Substitutions in a minibinder against a DUF3231 family protein

The binder covered a largely helical surface of a DUF3231 family protein from Bacillaceae, where aromatic and aliphatic side chains lay among polar ones, bordered by a loop carrying acidic residues. All structures and outcomes were computed, so any effect on binding, however reasonable, remains a prediction.

Target sequence: MAGEIQIRLTAGEIGQLWAQYLNDSASICVLTFFLEKAEDMEIKPLIEFSLELSKTHIGKITAILTEEKNVIPNGFSIKEDVELNAPRLYSDSFVLNFINQMAKVGLTTYAGSVGTSVRGDIKSYYMDCLTETMELYDKSTELLLKKGLFIRSPSLPNLEKIEFVKKQWFMLDVFGEKRPLIASEVDNLFANLQRNALGVAALTGFSQG

Starting binder sequence: MSERVKEKLEQLEKAESPEEILEVLFEFFSESGDPPFKTLFYKVAIHIIATKNLEKAKKKVRQVIETIGFIESLS

Computed backbone of the complex, before any changes:
């Protein structure tokens, strides 16, 4: 007789595995395109590292869902969803900031996944994901700092002077200029992408640069 | 299938440009606050811009909306 009682995945655990599958399969496609077009020899290994993490996640999620006899969602695939013949659309600095922001969001997402996982193997999987994402965030942040591209959070203001915030210049650039975005612009774009049409316009203007 | 998913899929079928597809997708993600989906719009948008094929882009976006709708039904 098998020695263990099978504990079924909760709906929350299945939902998170499906969401991650969709996310990581999309990342595999995007990172594959970025790697094909990358020119900076310091950024290439970071793209490769991130790509390998996503591939590992897909394999592990697939194994979990298969063992549970659950449906594996239709995610993204390289064969269908990568256009290697498309021109280089995104600068290497954009790619670096994209990876950094993806890892930053992942820190909170995976910590939340650990906190909602009840089955030990699922909790252990998400603890590993969190550790890997901390490493990716650290590596990408170090590279941003080395390249002078990282924008630190504002310190407490000196009461003897007022710091002017130039957050509105992004709005002016969306319609008229084609240049690589700085880290603060990427951070603002990322924060707004899910909420407004400005994120769409910025992606369109950015891709033309 | 929830009503919001049905509405967005209908809007998607009417889209005639990549920009219109992105608007449908942006509105769909704006209605969700779930952390796993915060970066997904960006990844899908990068794909749509690169693919330059309207029907291929619609097929992928339809799949994304349907998958998220199913995930939401699990809760």
């Amino acid at each position: 007789m098998a020695g263990e009682i099978q504990i079924r995945l909760t709906a929350g655990e299945i939902g998170q595995l499906w969401a991650q599958y969709l996310n990581d399969s999309a990342s595999i496609c995007v990172l594959t395109f970025f790697l094909e077009k990358a020119e900076d020899m310091e950024i290439k290994p970071l793209i490769e590292f991130s790509l390998e993490l996503s591939k590992t996640h897909i394999g592990k999620i697939t194994a979990i869902l298969t063992e549970e006899k659950n449906v594996i969602p239709n995610g993204f695939s390289i064969k269908e969803d990568v256009e290697l013949n498309a021109p280089r659309l995104y600068s290497d600095s954009f790619v670096l900031n994209f990876i950094n922001q993806m890892a930053k969001v992942g820190l909170t997402t995976y910590a939340g996944s650990v906190g909602t996982s009840v089955r030990g193997d699922i909790k252990s999987y998400y603890m590993d994901c969190l550790t890997e994402t901390m490493e990716l965030y650290d590596k990408s942040t170090e590279l941003l700092l080395k390249k002078g591209l990282f924008i630190r959070s504002p310190s407490l203001p000196n009461l003897e002077k007022i710091e002017f915030v130039k957050k509105q210049w992004f709005m002016l650039d969306v319609f008229g200029e084609k240049r690589p975005l700085i880290a603060s612009e990427v951070d603002n774009l990322f924060a707004n992408l899910q909420r407004n049409a400005l994120g769409v316009a910025a992606l369109t203007g950015f891709s033309q640069g | 299938m929830s009503e919001r998913v049905k509405e967005k899929l209908e809007q998607l079928e009417k889209a005639e440009s990549p920009e219109e597809i992105l608007e449908v997708l942006f509105e769909f993600f704006s209605e969700s606050g779930d952390p796993p989906f915060k970066t997904l719009f960006y990844k899908v948008a990068i794909h749509i811009i690169a693919t330059k094929n309207l029907e291929k882009a619609k097929k992928k976006v339809r799949q994304v909306i349907e998958t998220i709708g199913f995930i939401e039904s699990l809760s």

The 75-residue binder met this surface mainly through its third and fourth helices. Each mutant was made from, and compared with, the best design so far, called the template. Substituted residues are the binder's, and target residues are identified as such.

The first mutant combined Lys38→Arg, Gln63→Lys, Val64→Ile and Phe70→Tyr. Lys38 had rested against target Val105, Gln63 had hydrogen-bonded to the backbone of target Asn74 and Gly75, and Val64 and Phe70 had touched target Phe76 and Trp18, respectively. It scored below the template. Ile64 and Tyr70 kept their partners, but Arg38 made no lasting contact and Lys63 lost the hydrogen bonds, either of which may have contributed.

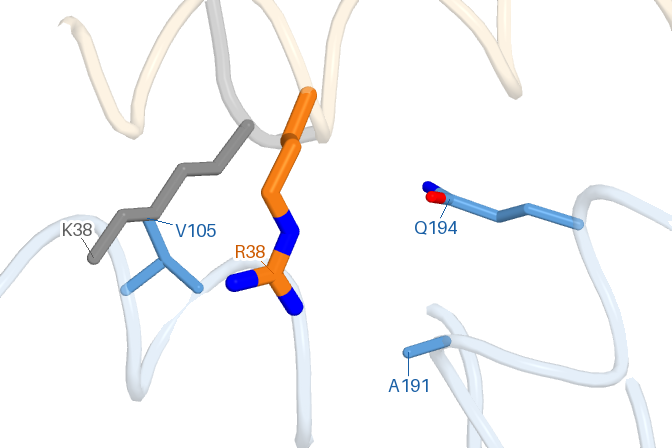
Lys38→Arg near target Val105, Ala191 and Gln194, with the old side chain gray, the new one orange and target residues blue. Only one of the repeated predictions is pictured each time, with dashes for its possible hydrogen bonds; the text counts only contacts that most of the models share.

Phe26→Asp and Ile46→Val were tested together. Phe26 had leaned on target Leu193 and Asn196, while Ile46, on the third helix, sat among target Val30, Phe34, Tyr90 and Phe98. The modelled interaction got stronger, and this mutant became the template. Asp26 only grazed target Leu193, whereas Val46 kept the hydrophobic cluster and added a backbone hydrogen bond to target Tyr90. The smaller residue may have let the helix settle, although neither substitution was tested alone.

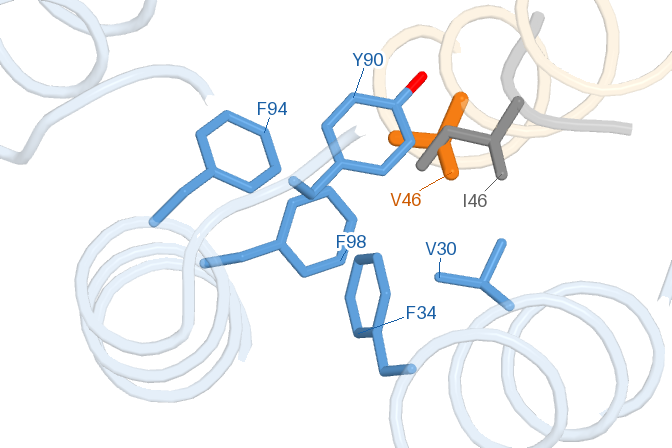
Ile46→Val among target Val30, Phe34, Tyr90, Phe94 and Phe98.

Ser30→Glu, Pro36→Gln, Thr39→Gln and Lys52→Asn followed. Ser30 and the loop residue Lys52 had made little or no contact. The backbone of Pro36 had hydrogen-bonded to target Asn23, as had Thr39, which also touched target Val105. The mutant outperformed the template in silico, and all four substitutions were carried forward. Gln36 retained the backbone bond, Gln39 traded the threonine's contacts for target Met102, and Val46 reached target Phe94. Closer hydrophobic packing was a possible cause, but no single substitution could be credited.

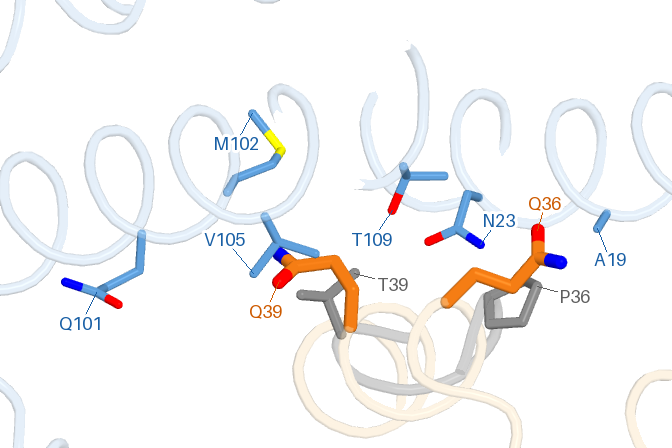
Thr39→Gln and Pro36→Gln near target Ala19, Asn23, Met102 and Val105.

Glu19→Gln altered a second-helix residue outside the interface, and the accompanying Leu40→Asp replaced a side chain lying against target Leu22 and Asn23. This pair scored far below the template. Asp40 scarcely reached target Asn23, the binder moved, and Val46 lost target Phe94 and Phe98. A carboxylate is costly to bury beside a leucine, which made Asp40 the likelier cause.

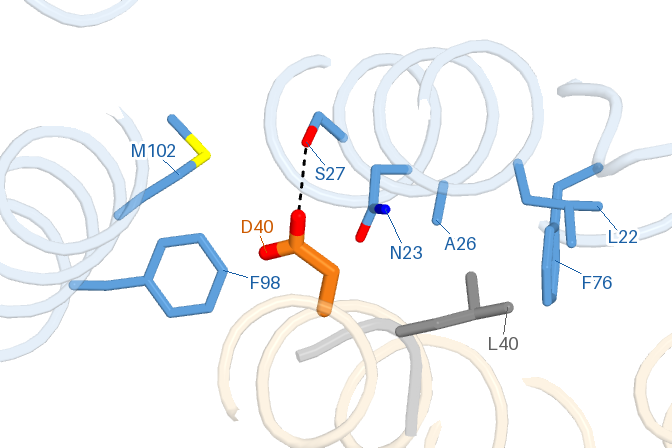
Leu40→Asp near target Leu22, Asn23 and Phe76.

Another mutant carried Glu19→Ala, Asn52→Tyr, Lys56→Arg and Lys60→Met. Glu19 and Asn52 had been peripheral, but on the fourth helix Lys56 had formed a salt bridge with target Glu83. Lys60 had formed one with target Asp81, while touching target Phe76 and hydrogen-bonding to the backbone of target Gly75. The modelled interaction weakened. Both salt bridges disappeared as the binder shifted, and Met60 kept only the phenylalanine contact. Methionine mimics the hydrocarbon stem of lysine but lacks the charged tip that probably suited this acidic loop.

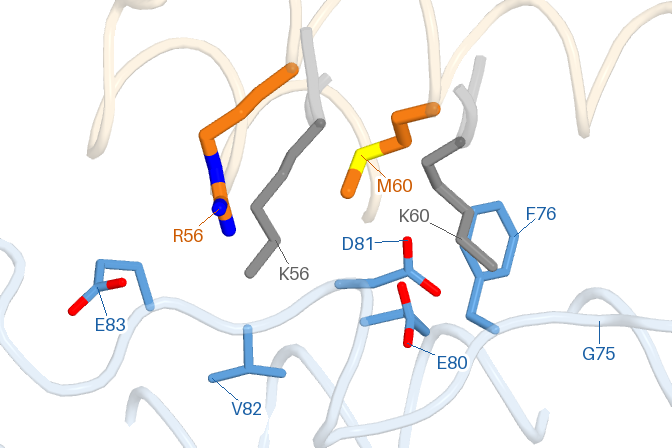
Lys60→Met and Lys56→Arg beside target Gly75, Phe76, Asp81 and Glu83.

Tyr42→Arg was paired with Ile49→Leu. Tyr42 had lain against target Gln194, and Ile49 had brushed target Leu89, Tyr90 and Leu189. The score was essentially unchanged, and the template was retained. In a shifted arrangement, Arg42 made only glancing contacts and Leu49 met target Leu203. Either the effects offset each other or both were small.

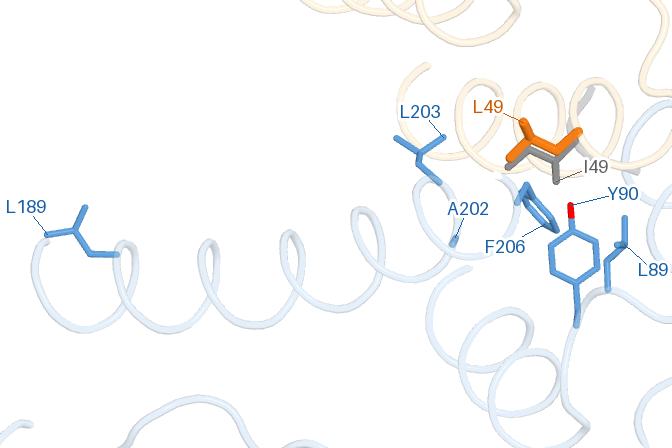
Ile49→Leu near target Leu89, Tyr90, Leu189 and Leu203.

Gln39→Leu and Lys60→Phe changed the residue touching target Met102 and the lysine bound to the acidic loop. Together they were expected to hurt binding considerably. Leu39 added target Val105, and Phe60 lay against target Phe76 and Asp81, but the lysine's salt bridge and hydrogen bond were gone and the binder moved. An aromatic ring beside a carboxylate was probably a poor substitute for an ion pair.

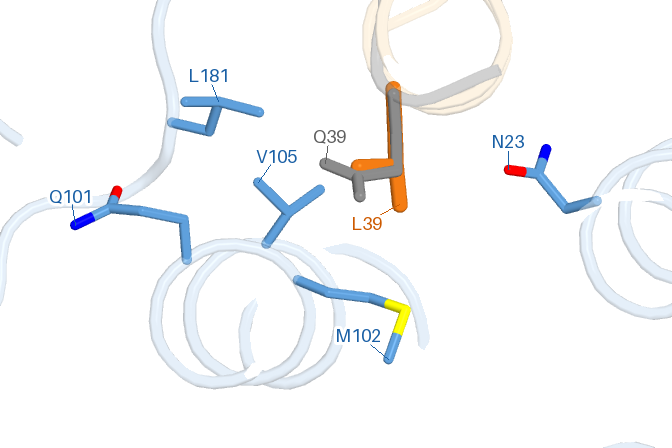
Gln39→Leu near target Asn23, Met102 and Val105.

Leu40→Tyr, His47→Phe, Lys60→Ser and Ile68→Leu were introduced at once. Leu40 and, faintly, Ile68 had touched target Leu22, and Lys60 had held the acidic loop. His47 had contacted target Phe76 and Asp81, hydrogen-bonding to the latter's backbone. The mutant underperformed badly in silico. In the displaced binder, Phe47 found target Ala26, Cys29 and Val30 and Leu68 met target Leu22, but Tyr40 lost that leucine and Ser60 hardly reached the loop. The losses at positions 40 and 60 were plausible causes, leaving the effect of Phe47 unresolved.

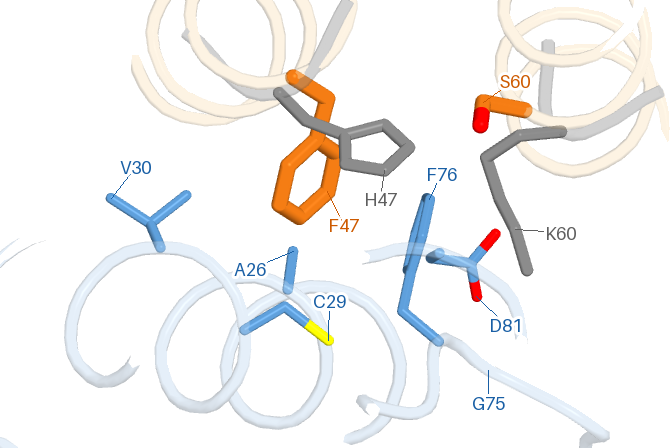
His47→Phe and Lys60→Ser near target Cys29, Val30, Phe76 and Asp81.

The next mutant contained Gln36→Ile, Tyr42→Gln, Val46→Ile and Phe70→Ile. The original residues had contacted, in order, target Asn23, target Gln194, the cluster around target Tyr90, and target Trp18. It scored about level with the template and was set aside. Ile36 kept the backbone bond and added target Ala19 and Gln20, Gln42 made little contact, and Ile46 and Ile70 preserved their predecessors' partners. Isoleucine at position 46 also kept the bond to target Tyr90, so that bond did not require valine.

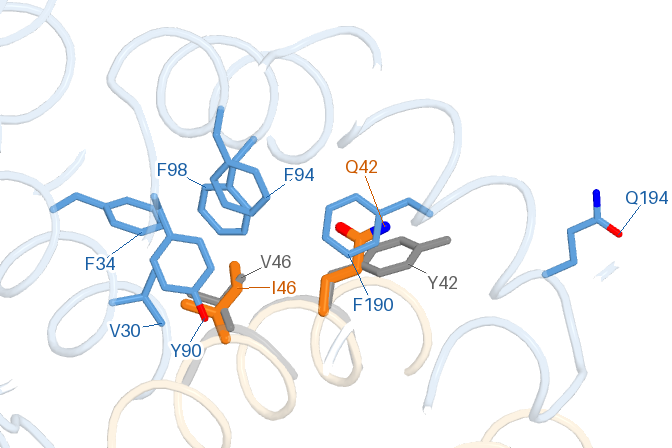
Val46→Ile and Tyr42→Gln near target Val30, Tyr90, Phe98, Phe190 and Gln194.

Glu27→Tyr changed a residue clear of the target, while Leu74→Ile changed one near the binder's C-terminus that touched target Ile14. The modelled interaction was neither stronger nor weaker. Despite some movement of the binder, Tyr27 stayed out of the interface and Ile74 kept the same partner, suggesting that either aliphatic isomer served there.

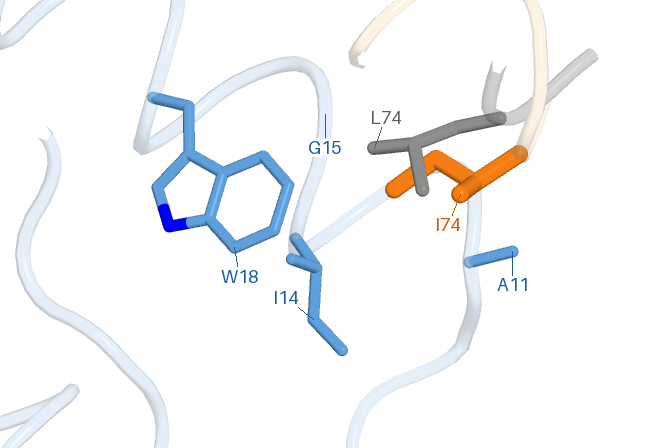
Leu74→Ile beside target Ala11, Ile14, Gly15 and Trp18.

Leu22→Met, Glu27→Asn, Lys43→Arg and Ala45→Val were then combined. Of the original residues only Lys43 was closely engaged, hydrogen-bonding to target Ser27 and to both the side chain and backbone of target Asn23, while touching target Ala26 and Met102. The mutant scored below the template. Arg43 preserved most of this but lost the backbone bond, and Val46 lost target Phe94. The broader guanidinium group may have fitted less well, though the other substitutions could have affected the binder's own fold.

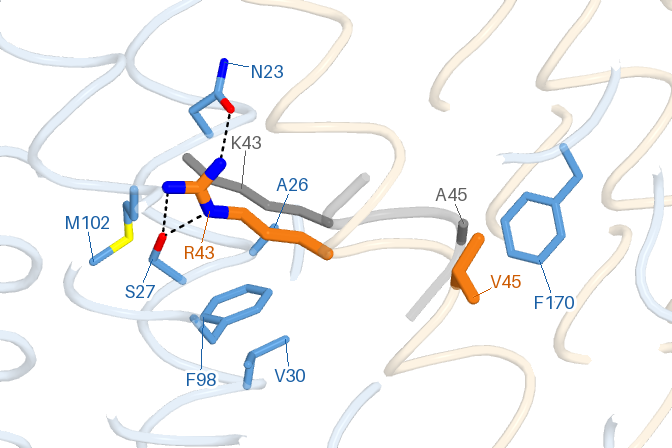
Lys43→Arg and Ala45→Val near target Asn23, Ala26, Ser27 and Met102.

Ile68→Pro and Leu74→Gln both fell in the fourth helix, where the old residues had grazed target Leu22 and rested on target Ile14, respectively. The modelled interaction became much weaker. Gln74 left the surface, the binder shifted, and its Ile71 lost target Gly15 and Trp18. Proline cannot donate a helical backbone hydrogen bond and may have distorted this segment, while glutamine removed a hydrophobic contact.

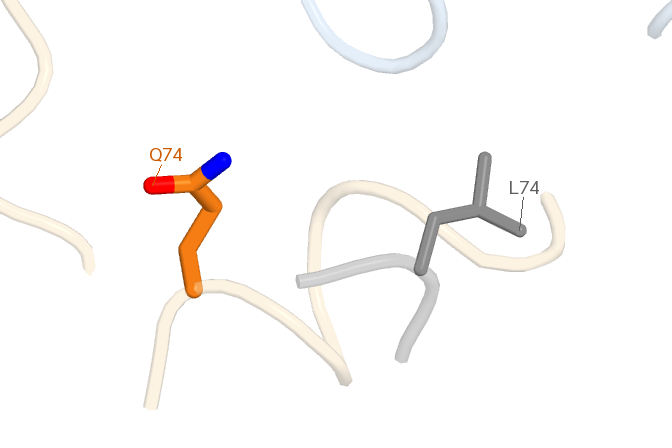
Leu74→Gln, with the old binder laid onto the new pose and no target residue near enough to be drawn.

Ile49→Leu was also tried with Lys56→Tyr, replacing a light contact near target Tyr90 and the salt bridge to target Glu83. This combination fell far short of the template in silico. Tyr56 hydrogen-bonded to target Asp81 instead, the binder moved, and its Ala50 lost target Phe33. Since Leu49 had been tolerated earlier, suspicion fell on the bulky, uncharged tyrosine.

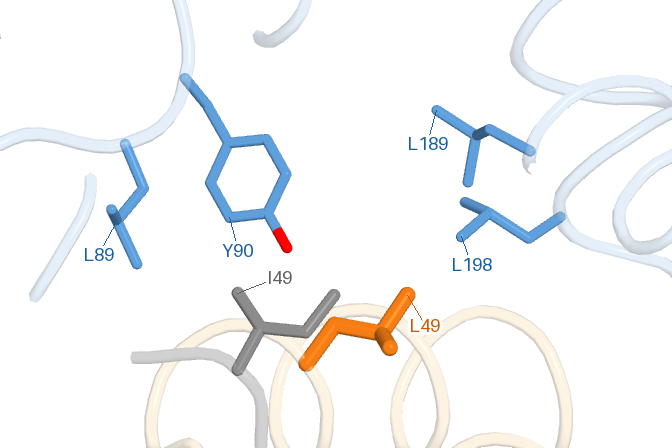
Ile49→Leu near target Leu89, Tyr90, Leu189 and Leu198.

Pro18→Asn and Glu27→Met affected second-helix residues with no persistent target partner. They were expected neither to help nor to hurt. The replacements likewise stayed clear of the target, consistent with an unaltered interface.

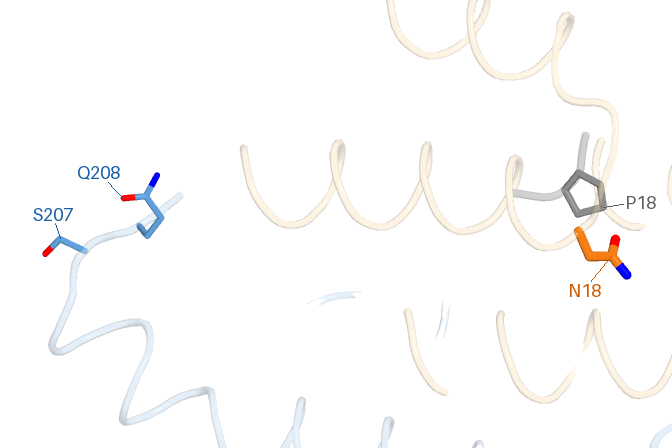
Pro18→Asn near target Ser207 and Gln208.

Glu19→Asn and Tyr42→Ser replaced a noncontacting residue and the ring lying against target Gln194. The mutant scored on a par with the template, which was kept. Asn19 reached target Leu198, and Ser42 touched target Phe98 and hydrogen-bonded to target Gln194. These contacts brought no net benefit, and position 42 again appeared not to need an aromatic side chain.

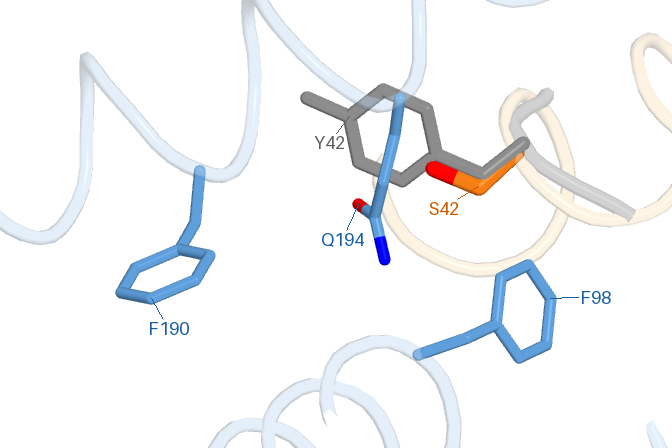
Tyr42→Ser beside target Phe98, Phe190 and Gln194.

His47→Leu was combined with Ile49→Leu on the third helix. His47 had touched target Phe76 and bonded to the backbone of target Asp81, while Ile49 had skimmed the surface around target Tyr90. The mutant outperformed the template in silico and replaced it. Leu47 gave up the hydrogen bond and nestled against target Cys29, Val30 and Phe76. As the binder shifted, Leu40 gained target Phe76, Tyr42 target Phe98, and Lys43 target Val30. Leu49 remained marginal, so a better match between Leu47 and its nonpolar surroundings was the likelier explanation, though it was not isolated.

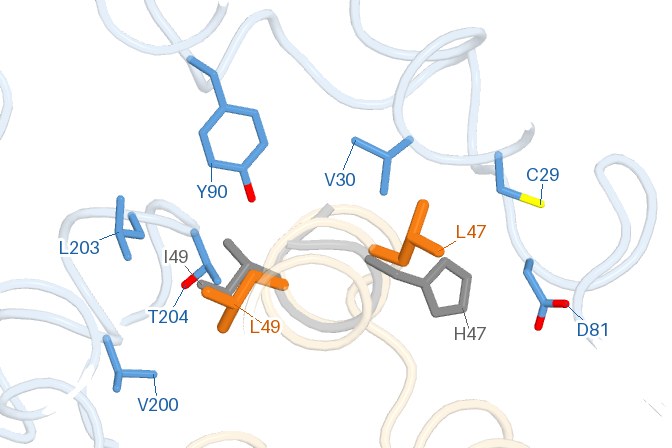
His47→Leu and Ile49→Leu near target Cys29, Val30, Asp81, Tyr90 and Leu203.

Val44→Thr and Val46→Ile changed residues resting on target Phe76 and in the cluster around target Tyr90, respectively. The modelled interaction stayed much the same, and neither was adopted. With some movement of the binder, the more polar Thr44 loosened its contact, Ile46 added target Phe94, and Tyr42 lost target Phe98. Small gains and losses may have cancelled.

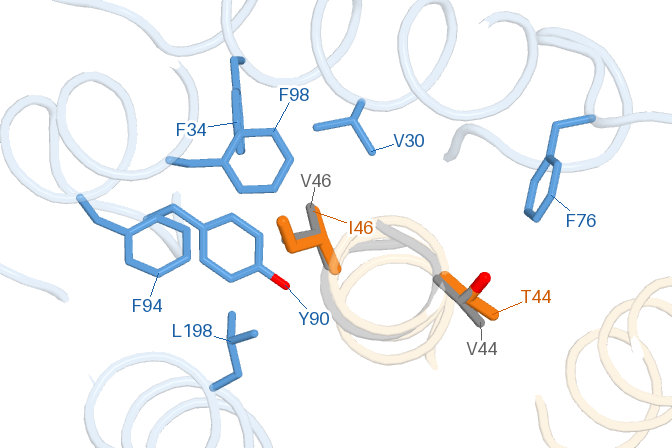
Val46→Ile and Val44→Thr near target Val30, Phe76, Tyr90, Phe94 and Phe98.

The best design overall carried Phe26→Asp, Ser30→Glu, Pro36→Gln, Thr39→Gln, Ile46→Val, His47→Leu, Ile49→Leu and Lys52→Asn. It scored far above the starting binder, and its interface was predicted with confidence.

Final binder sequence: MSERVKEKLEQLEKAESPEEILEVLDEFFEESGDPQFKQLFYKVAVLILATNNLEKAKKKVRQVIETIGFIESLS

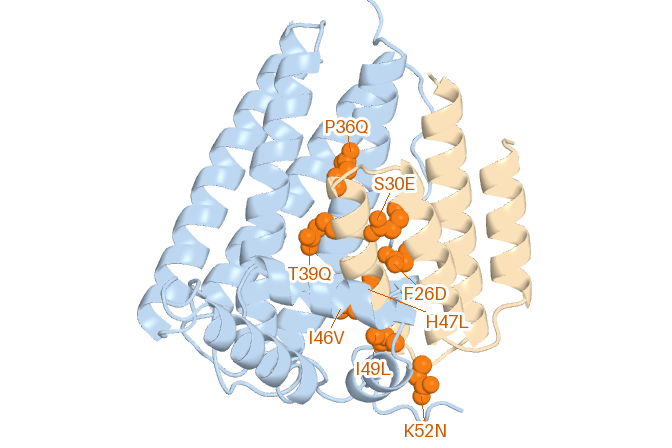
The final complex, with the target pale blue, the binder pale orange and side chains that differ from the start shown as orange spheres.

The predictions favored a third helix presenting aliphatic side chains: leucine at position 40 against target Leu22 and Phe76, valine or isoleucine at 46 among target Val30, Phe34, Tyr90 and Phe98, and leucine at 47 against target Cys29, Val30 and Phe76. They favored lysine at 43 for hydrogen bonds to target Asn23 and Ser27, and at 60 for the acidic loop around target Asp81. Retaining Lys56 also appeared prudent, as did an intact fourth helix with hydrophobic residues at 70, 71 and 74 facing target Trp18 and Ile14. Positions 18, 19, 27 and 42 seemed permissive. Although these inferences all came from combined substitutions, the predictions argued against a charged or bulky aromatic residue at 40, an uncharged one at 60, tyrosine at 56, and proline at 68 together with a polar residue at 74.